Side-chain swaps in an antibody Fv modelled against a Halobacteriovorax protein

The target is the LexA repressor DNA-binding domain-containing protein from Halobacteriovorax sp.

Target sequence, possibly a single domain of the protein: MLSIYQEERLKEKKTYPKMREIGVFIRKFSREHGYAPSYRDLQDGCDISSTSVVQFYLNKMRGEGLLFYANGVSRTVRLTDDGKRIFNV

Starting Fv, with heavy (H:) and light (L:) chains each numbered sequentially: VH: QVQLVQSGAEVKKPGASVKVSCKASGYTFNTGSVHWVRQAPGQGLEWIGKIILRSGGTHFNQKFEDRATLTVDRSTSTVYMELSSLRSEDTAVYYCAKRKNVFRFYWGQGTTVTVSS VL: DIQMTQSPSSLSASVGDRVTITCRTSGNIDYDLAWYQQKPGKAPKLLIYNADTLEDAVPSRFSGSGSGTDYTLTISSLQPEDFATYYCQHNGVYYMTFGGGTKVEIK

Here is the predicted structure of the unmutated complex.
Amino acid sequence: MLSIYQEERLKEKKTYPKMREIGVFIRKFSREHGYAPSYRDLQDGCDISSTSVVQFYLNKMRGEGLLFYANGVSRTVRLTDDGKRIFNV
Amino acid sequence: QVQLVQSGAEVKKPGASVKVSCKASGYTFNTGSVHWVRQAPGQGLEWIGKIILRSGGTHFNQKFEDRATLTVDRSTSTVYMELSSLRSEDTAVYYCAKRKNVFRFYWGQGTTVTVSS
Amino acid sequence: DIQMTQSPSSLSASVGDRVTITCRTSGNIDYDLAWYQQKPGKAPKLLIYNADTLEDAVPSRFSGSGSGTDYTLTISSLQPEDFATYYCQHNGVYYMTFGGGTKVEIK
Repeated sequence: MLSIYQEERLKEKKTYPKMREIGVFIRKFSREHGYAPSYRDLQDGCDISSTSVVQFYLNKMRGEGLLFYANGVSRTVRLTDDGKRIFNV
Repeated sequence: QVQLVQSGAEVKKPGASVKVSCKASGYTFNTGSVHWVRQAPGQGLEWIGKIILRSGGTHFNQKFEDRATLTVDRSTSTVYMELSSLRSEDTAVYYCAKRKNVFRFYWGQGTTVTVSS
Repeated sequence: DIQMTQSPSSLSASVGDRVTITCRTSGNIDYDLAWYQQKPGKAPKLLIYNADTLEDAVPSRFSGSGSGTDYTLTISSLQPEDFATYYCQHNGVYYMTFGGGTKVEIK
């Protein structure tokens, strides 16, 4: 569980706006399709230049406790309860 | 900042086709998507479809699926919307809208298409 | 796909009035709703995204609220430049949809 202090520091990061876009898109995609987005789905849906940049954000978001995914396995990304609360989804 | 400039007004007869262009200023035109939206005189905004710029993949409003074609020319940073088998009810202003991000769009200035006998 | 029902379809108001426009969605959209203003002959202009977040340079008299399937745009004190048509809008993964619009006219 992220504290109020941890949440405030997260939202101050320059990477936060894109993290929020990714979080919103993950929730929306999963709701509409019943399965998780791929890296290509995230690239296209969040206006990201490459799947390497997608990987960077997913690693960072997992490290912040906002989402989970299994290394090397496609379509496993999902928001944690903290991620859903922080992204208001 | 991205600017979208659309082609000029068109007058067409029923049964013809129209092809509207939407040119983006700036750099790389290979991320995100472009949507097409129209507005008949005195009516609301109606979504036609989108094209994913990386892949050229398209998705359409079912109403237009059989008559609309979306394409991209990356060398000129231009997307095209073609609508075939035109009817008088296709008279509208046609807008392109490029995603700025998940929430926001840049809009073109609009292209008036008039379909009349 | 999500459908948007916007009300009222038109309203008449005076400068200084508080104006409220509603948008109802056919399913939960998790605050993923935008409000646009459109004046004749112009492309739509974004006012609010994520239900309650003002776009840059949009006056603070505009506000958005709501959750689930019910959303509201409020203009706290109507100004002469606010006479326009307003649309709610939602983006699905592969589609875009608009409410029917609300024309705000001078009384």

The structures, and the verdict on whether each swap strengthens, weakens or preserves binding, are computed rather than measured.

The first round makes the swap L:Asn91→Arg in CDR-L3, and predicted affinity falls sharply. Both residues make a backbone hydrogen bond to target Lys28, but arginine also places a positive charge near that lysine. Nearby like charges may contribute, as may the loss of a small neutral side chain. Elsewhere, H:Arg99 gains a salt bridge to target Glu21, while H:Asn101 and H:Val102 lose their packing against target Glu21 and Cys46, respectively. The starting Fv remains the working design.

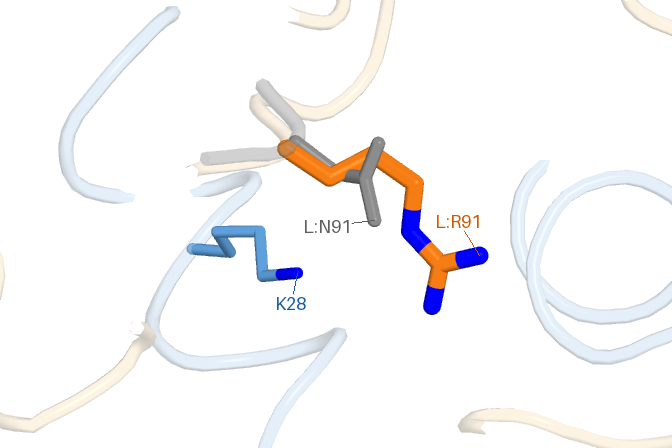
L:Asn91→Arg beside target Lys28, with the old side chain in gray, the new one in orange and the target in blue. Dashes in these pictures mark polar contacts in a single prediction; the text counts only contacts that most of the models share.

Round two, H:Ile52→Thr in CDR-H2, comes out ahead in the prediction and enters the working design. Threonine rests against target Asp44 just as isoleucine does, so no new contact explains the gain. A smaller, more polar side chain is plausibly a better neighbor for a carboxylate, which is costly to shield from water.

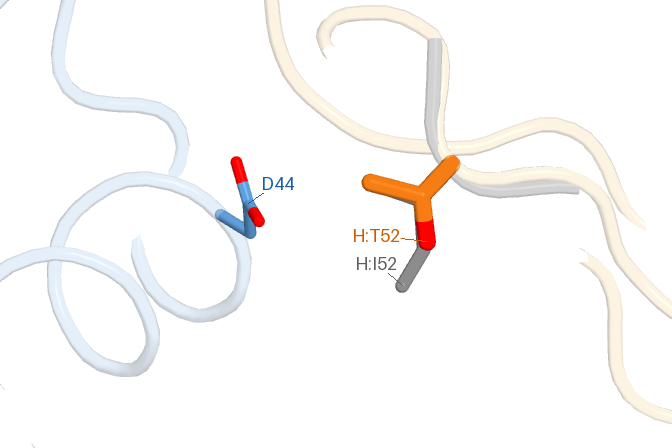
H:Ile52→Thr beside target Asp44.

In round three, H:Arg99→Thr in CDR-H3 is favored by the calculation and is carried forward. Arginine forms a salt bridge with target Asp47 and a hydrogen bond to the backbone of target Gly45. Threonine instead hydrogen-bonds to Asp47, and the adjacent H:Lys98 takes over the salt bridge. The aspartate thus has two complementary partners, which may account for the improvement.

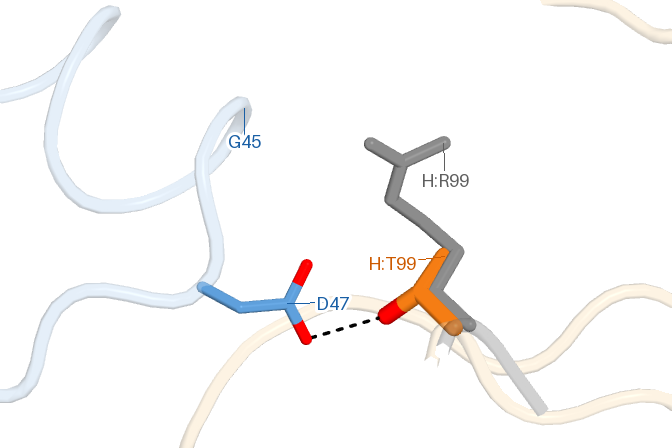
H:Arg99→Thr with target Gly45 and Asp47.

Round four tries H:Asn101→Val in CDR-H3, and the variant is much less likely to bind, by the model. Asparagine lies against target Glu21, whereas with valine the Fv cannot be placed reliably. A branched hydrocarbon may suit this charged surface poorly, or the loop may need asparagine to hold its shape.

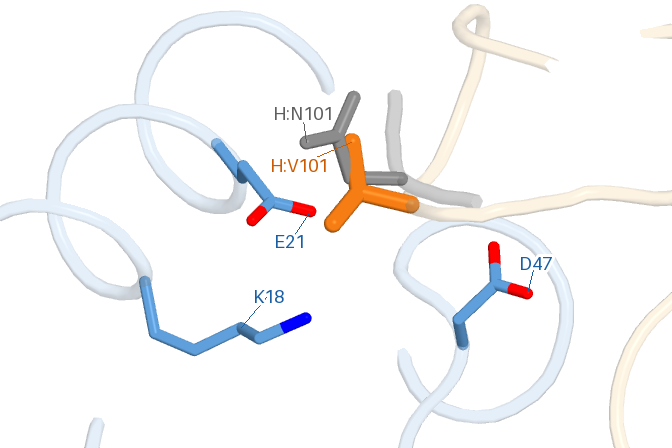
H:Asn101→Val laid onto the earlier design's pose, with target Lys18, Glu21 and Asp47.

Round five combines H:Arg54→Tyr in CDR-H2 with H:Val102→Arg in CDR-H3, and the pair is strongly disfavored by the calculation. In the working design, H:Arg54 forms a salt bridge with target Asp44, while H:Val102 sits against target Glu21 and Cys46 and makes a backbone hydrogen bond to Glu21. The variant has no dependable binding geometry, and this round alone cannot apportion the loss between the swaps.

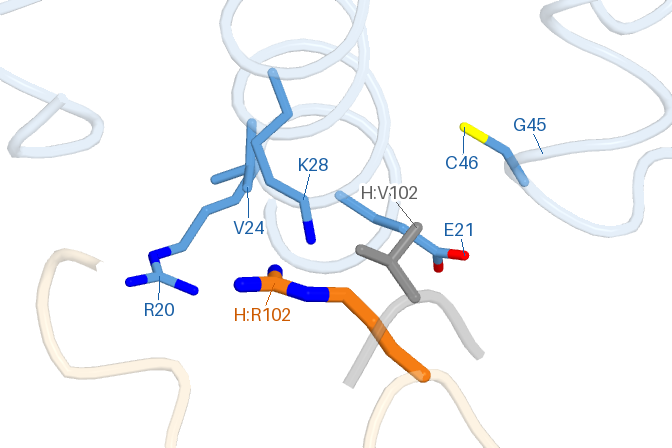
H:Val102→Arg among target Arg20, Glu21, Val24, Lys28, Gly45 and Cys46.

With L:Asn91→Asp, in round six, the Fv is expected to be a much weaker binder. The backbone hydrogen bond to target Lys28 persists, and the new carboxylate forms no salt bridge with the lysine. The contacts do not explain the loss, but since both charges fare badly here, the position probably needs a neutral side chain such as the original amide.

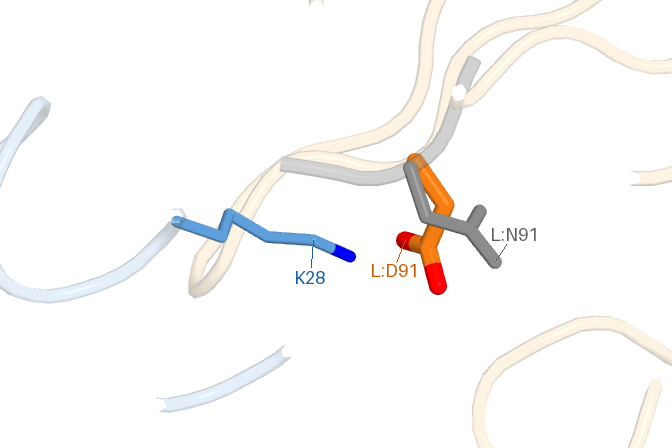
L:Asn91→Asp beside target Lys28.

Round seven introduces H:Gly32→His in CDR-H1, which comes out far behind in the prediction. Glycine only grazes target Asp44 and Asp47; histidine hydrogen-bonds to target Glu21 and, through its backbone, to Asp47. The Fv shifts, however: H:Arg54 gains contacts with Asp47, but H:Thr31 leaves target Asp47 and Ser49, and H:Thr52 leaves Asp44. The added bulk seems to displace more than the new bonds repay.

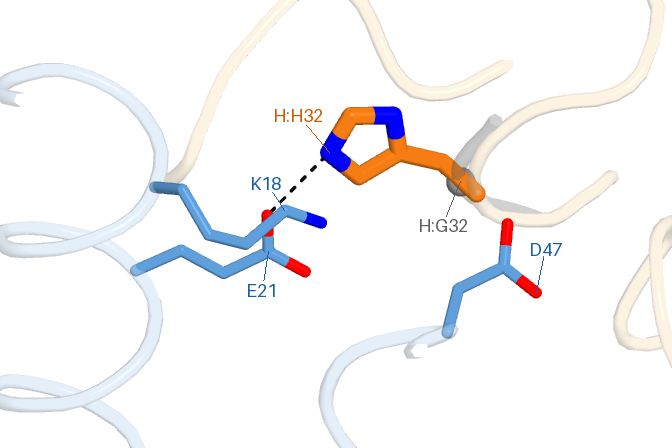
H:Gly32→His with target Lys18, Glu21 and Asp47, the old binder laid onto the new pose.

In round eight, L:Val93→Ser in CDR-L3 leaves predicted affinity about level and is not adopted. Valine nestles among target Phe25, Lys28, Phe29, Glu32 and His33. Serine keeps both phenylalanine contacts and the backbone hydrogen bond to Glu32, and adds hydrogen bonds to Glu32 and His33; H:Arg54 also comes against target Arg40. The polar bonds appear to offset the lost packing.

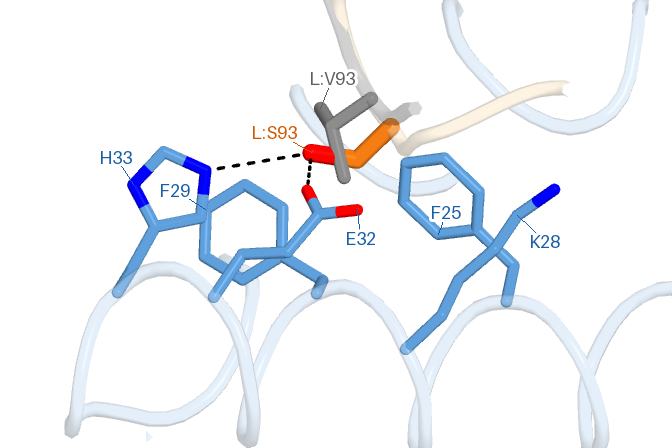
L:Val93→Ser among target Phe25, Lys28, Phe29, Glu32 and His33.

Round nine, L:Tyr31→Trp in CDR-L1, roughly ties with the working design in the prediction, so tyrosine stays. The larger ring retains the contact with target Asn88 and extends to Val89. These loop residues end the target sequence and may be too mobile to reward extra coverage.

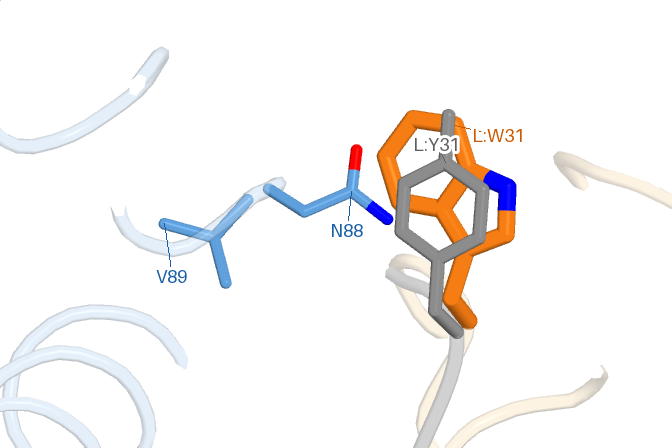
L:Tyr31→Trp beside target Asn88 and Val89.

Round ten makes the swap H:Arg54→Leu, and predicted affinity falls steeply. Arginine lies along target Asp44 and pairs with its charge, despite the nearby target Arg40. Leucine cannot form that salt bridge, and the model finds no trustworthy placement for the variant. This suggests that attraction to Asp44 outweighs any repulsion from Arg40.

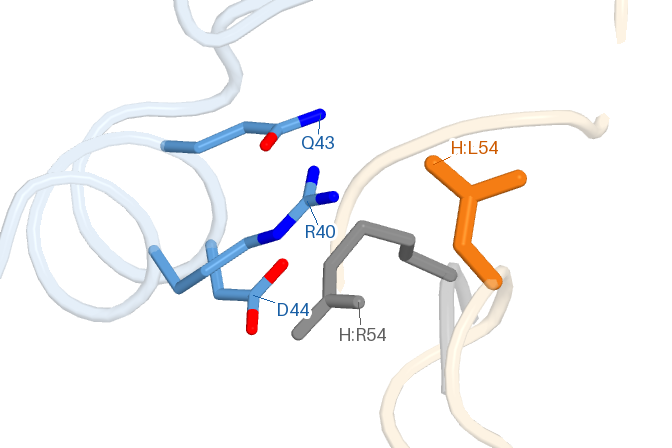
H:Arg54→Leu laid onto the earlier design's pose, with target Arg40, Gln43 and Asp44.

In round eleven, L:Tyr95→Phe in CDR-L3 is neither favored nor disfavored by the calculation, and the working design is unchanged. Tyrosine brushes target Glu32, and phenylalanine settles more fully against it. Neither the hydroxyl nor the closer contact appears to matter much.

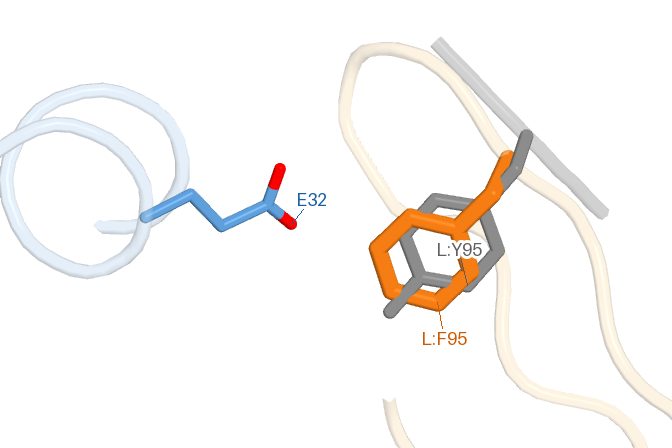
L:Tyr95→Phe beside target Glu32.

Round twelve pairs H:Thr31→Trp in CDR-H1 with L:Tyr31→Val, and the result is expected to be a weaker binder. Tryptophan contacts target Asp44 and Gly45 in place of Asp47 and Ser49, while valine keeps target Asn88 and adds Val24. The Fv shifts, and CDR-H3 gains contacts with target Glu21, Phe25 and Cys46. However, H:Thr52 and H:Arg54 no longer lie against Asp44, and H:Lys98 loses its salt bridge to Asp47. A looser hold on these aspartates is a likely cause, though neither swap is tested alone.

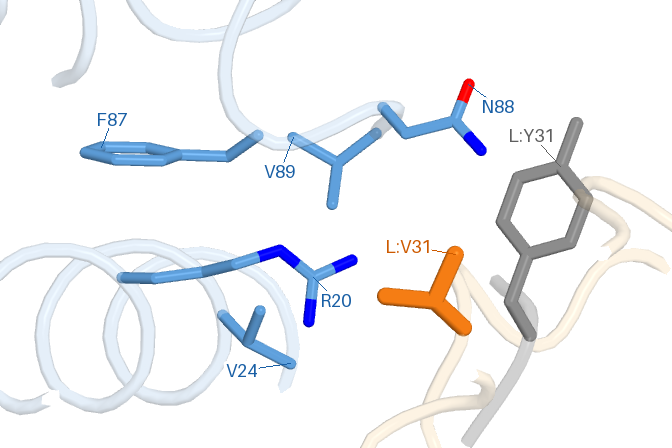
L:Tyr31→Val with target Arg20, Val24, Phe87, Asn88 and Val89.

Round thirteen tests H:Asn101→Tyr, which is heavily disfavored by the calculation. The modelled complex is too uncertain to show what replaces the asparagine's contact with target Glu21. With valine and tyrosine both faring poorly, the position seems to call for a side chain that is compact as well as polar.

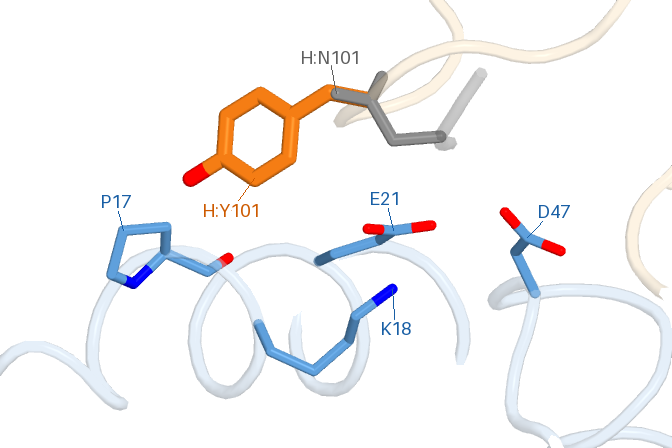
H:Asn101→Tyr with target Pro17, Lys18, Glu21 and Asp47.

After H:Thr31→His, in round fourteen, the Fv is about as likely to bind as before, by the model, and threonine is retained. Histidine preserves the packing against target Asp47 and Ser49 and also reaches Ile48. This loop evidently has room for a modest ring, but offers little in return.

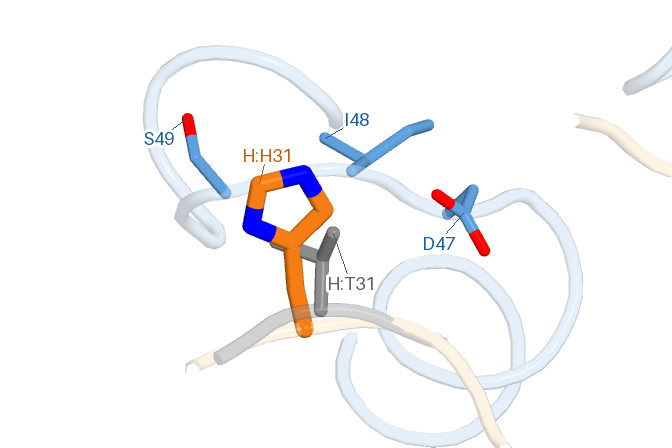
H:Thr31→His beside target Asp47, Ile48 and Ser49.

Round fifteen introduces L:Gly92→Asp in CDR-L3, and predicted affinity falls by a wide margin. Glycine makes only glancing contact with target Lys28 and Glu32. Aspartate brings a negative charge close to Glu32, and the neighboring L:Val93 loses its packing against that glutamate. Repulsion, crowding or the loss of glycine's flexibility could each contribute. New contacts from H:Gly32 to target Asp47 and from H:Arg54 to target Arg40 do not compensate.

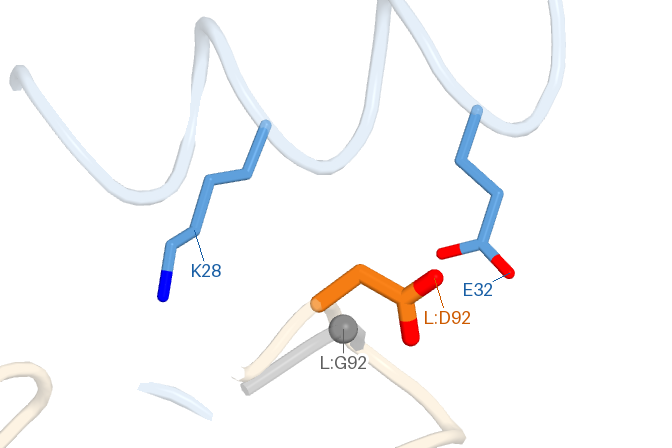
L:Gly92→Asp with target Lys28 and Glu32.

In round sixteen, H:Arg54→His and L:Gly92→Tyr together come out far behind in the prediction. No credible arrangement of the complex emerges. Histidine is shorter than arginine and mostly uncharged, making it a doubtful partner for target Asp44, and tyrosine adds a ring where glycine skims target Lys28 and Glu32. Either swap, or both, could be responsible.

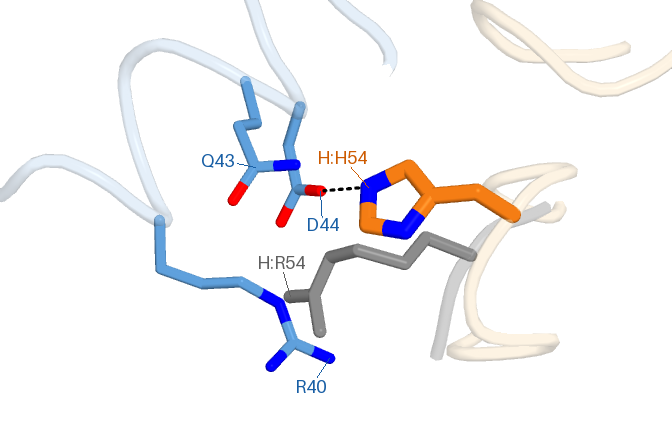
H:Arg54→His with target Arg40, Gln43 and Asp44.

Round seventeen combines L:Tyr31→Arg with the CDR-L2 swap L:Thr53→Asp, and predicted affinity rises, so both join the working design. Arginine lies against target Asn88 as tyrosine did. Threonine scarcely reaches target Arg20, whereas aspartate forms a salt bridge with it. That charge pair is an appealing explanation, but the swaps arrive together and the gain cannot be assigned to one.

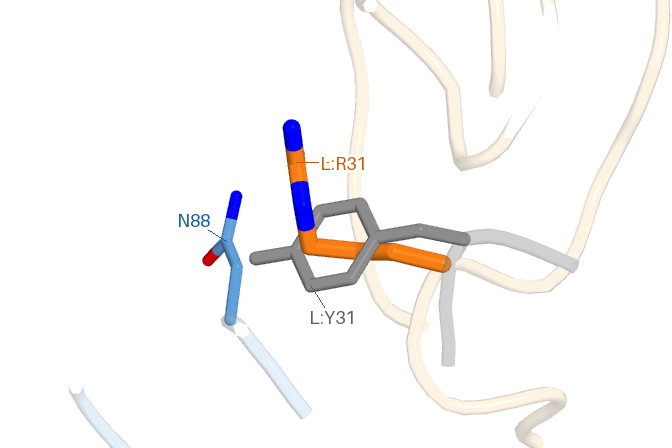
L:Tyr31→Arg beside target Asn88.

Round eighteen tries H:Val102→Arg alone, and the variant is far less likely to bind, by the model. Valine fits against target Glu21 and Cys46, with its backbone bonded to Glu21; arginine leaves the Fv without a reliable placement. The site is probably too tight for a long charged side chain, even beside a glutamate. This swap could therefore have sufficed for the loss in round five, although that does not clear H:Arg54→Tyr.

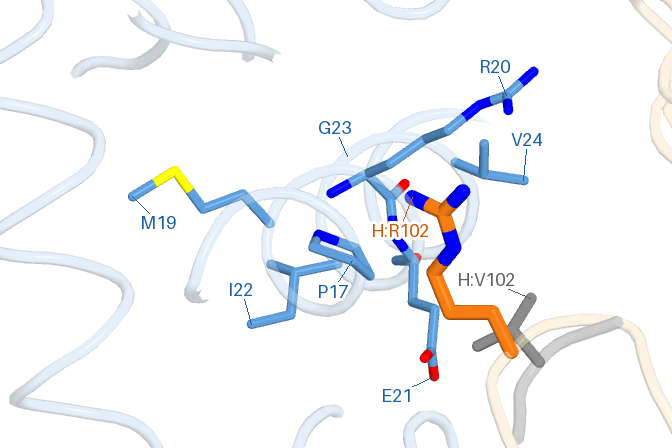
H:Val102→Arg laid onto the earlier design's pose, with target residues including Arg20, Glu21 and Val24.

The best design overall is that of round seventeen, which carries H:Ile52→Thr, H:Arg99→Thr, L:Tyr31→Arg and L:Thr53→Asp. It is expected to be a much stronger binder than the starting Fv, and its interface is modelled with confidence.

Final sequence: VH: QVQLVQSGAEVKKPGASVKVSCKASGYTFNTGSVHWVRQAPGQGLEWIGKITLRSGGTHFNQKFEDRATLTVDRSTSTVYMELSSLRSEDTAVYYCAKTKNVFRFYWGQGTTVTVSS VL: DIQMTQSPSSLSASVGDRVTITCRTSGNIDRDLAWYQQKPGKAPKLLIYNADDLEDAVPSRFSGSGSGTDYTLTISSLQPEDFATYYCQHNGVYYMTFGGGTKVEIK

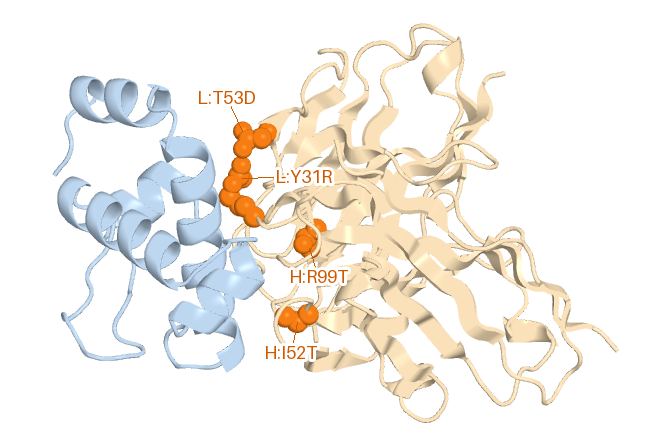
The whole final complex, with the target in pale blue, the binder in pale orange and the side chains that differ from the start as orange spheres.

The predictions favor a binder that matches the target's acidic and basic patches separately. On the acidic side, target Asp44 is best met by the positive H:Arg54 and the small polar H:Thr52, and target Asp47 by a charge from H:Lys98 and a hydrogen bond from H:Thr99. Around target Glu21 and Cys46, they favor compact residues, the polar H:Asn101 and the nonpolar H:Val102. On the basic side, the best design presents carboxylates: L:Asp53 to target Arg20, L:Asp30 to target Arg27 and Arg31, and L:Asp32 to target Lys28, although none is tested in isolation. L:Val93 covers target Phe25 and Phe29, where serine serves about equally well.

The predictions disfavor removing the charge of H:Arg54, putting either charge in place of L:Asn91, replacing H:Asn101 with a hydrophobic or aromatic residue, and lengthening H:Val102 to arginine. They also favor leaving H:Gly32 and L:Gly92 without side chains. Larger rings against the target's loops bring no computed benefit, and extra contacts do not pay when they come with a shift that loosens the hold on target Asp44.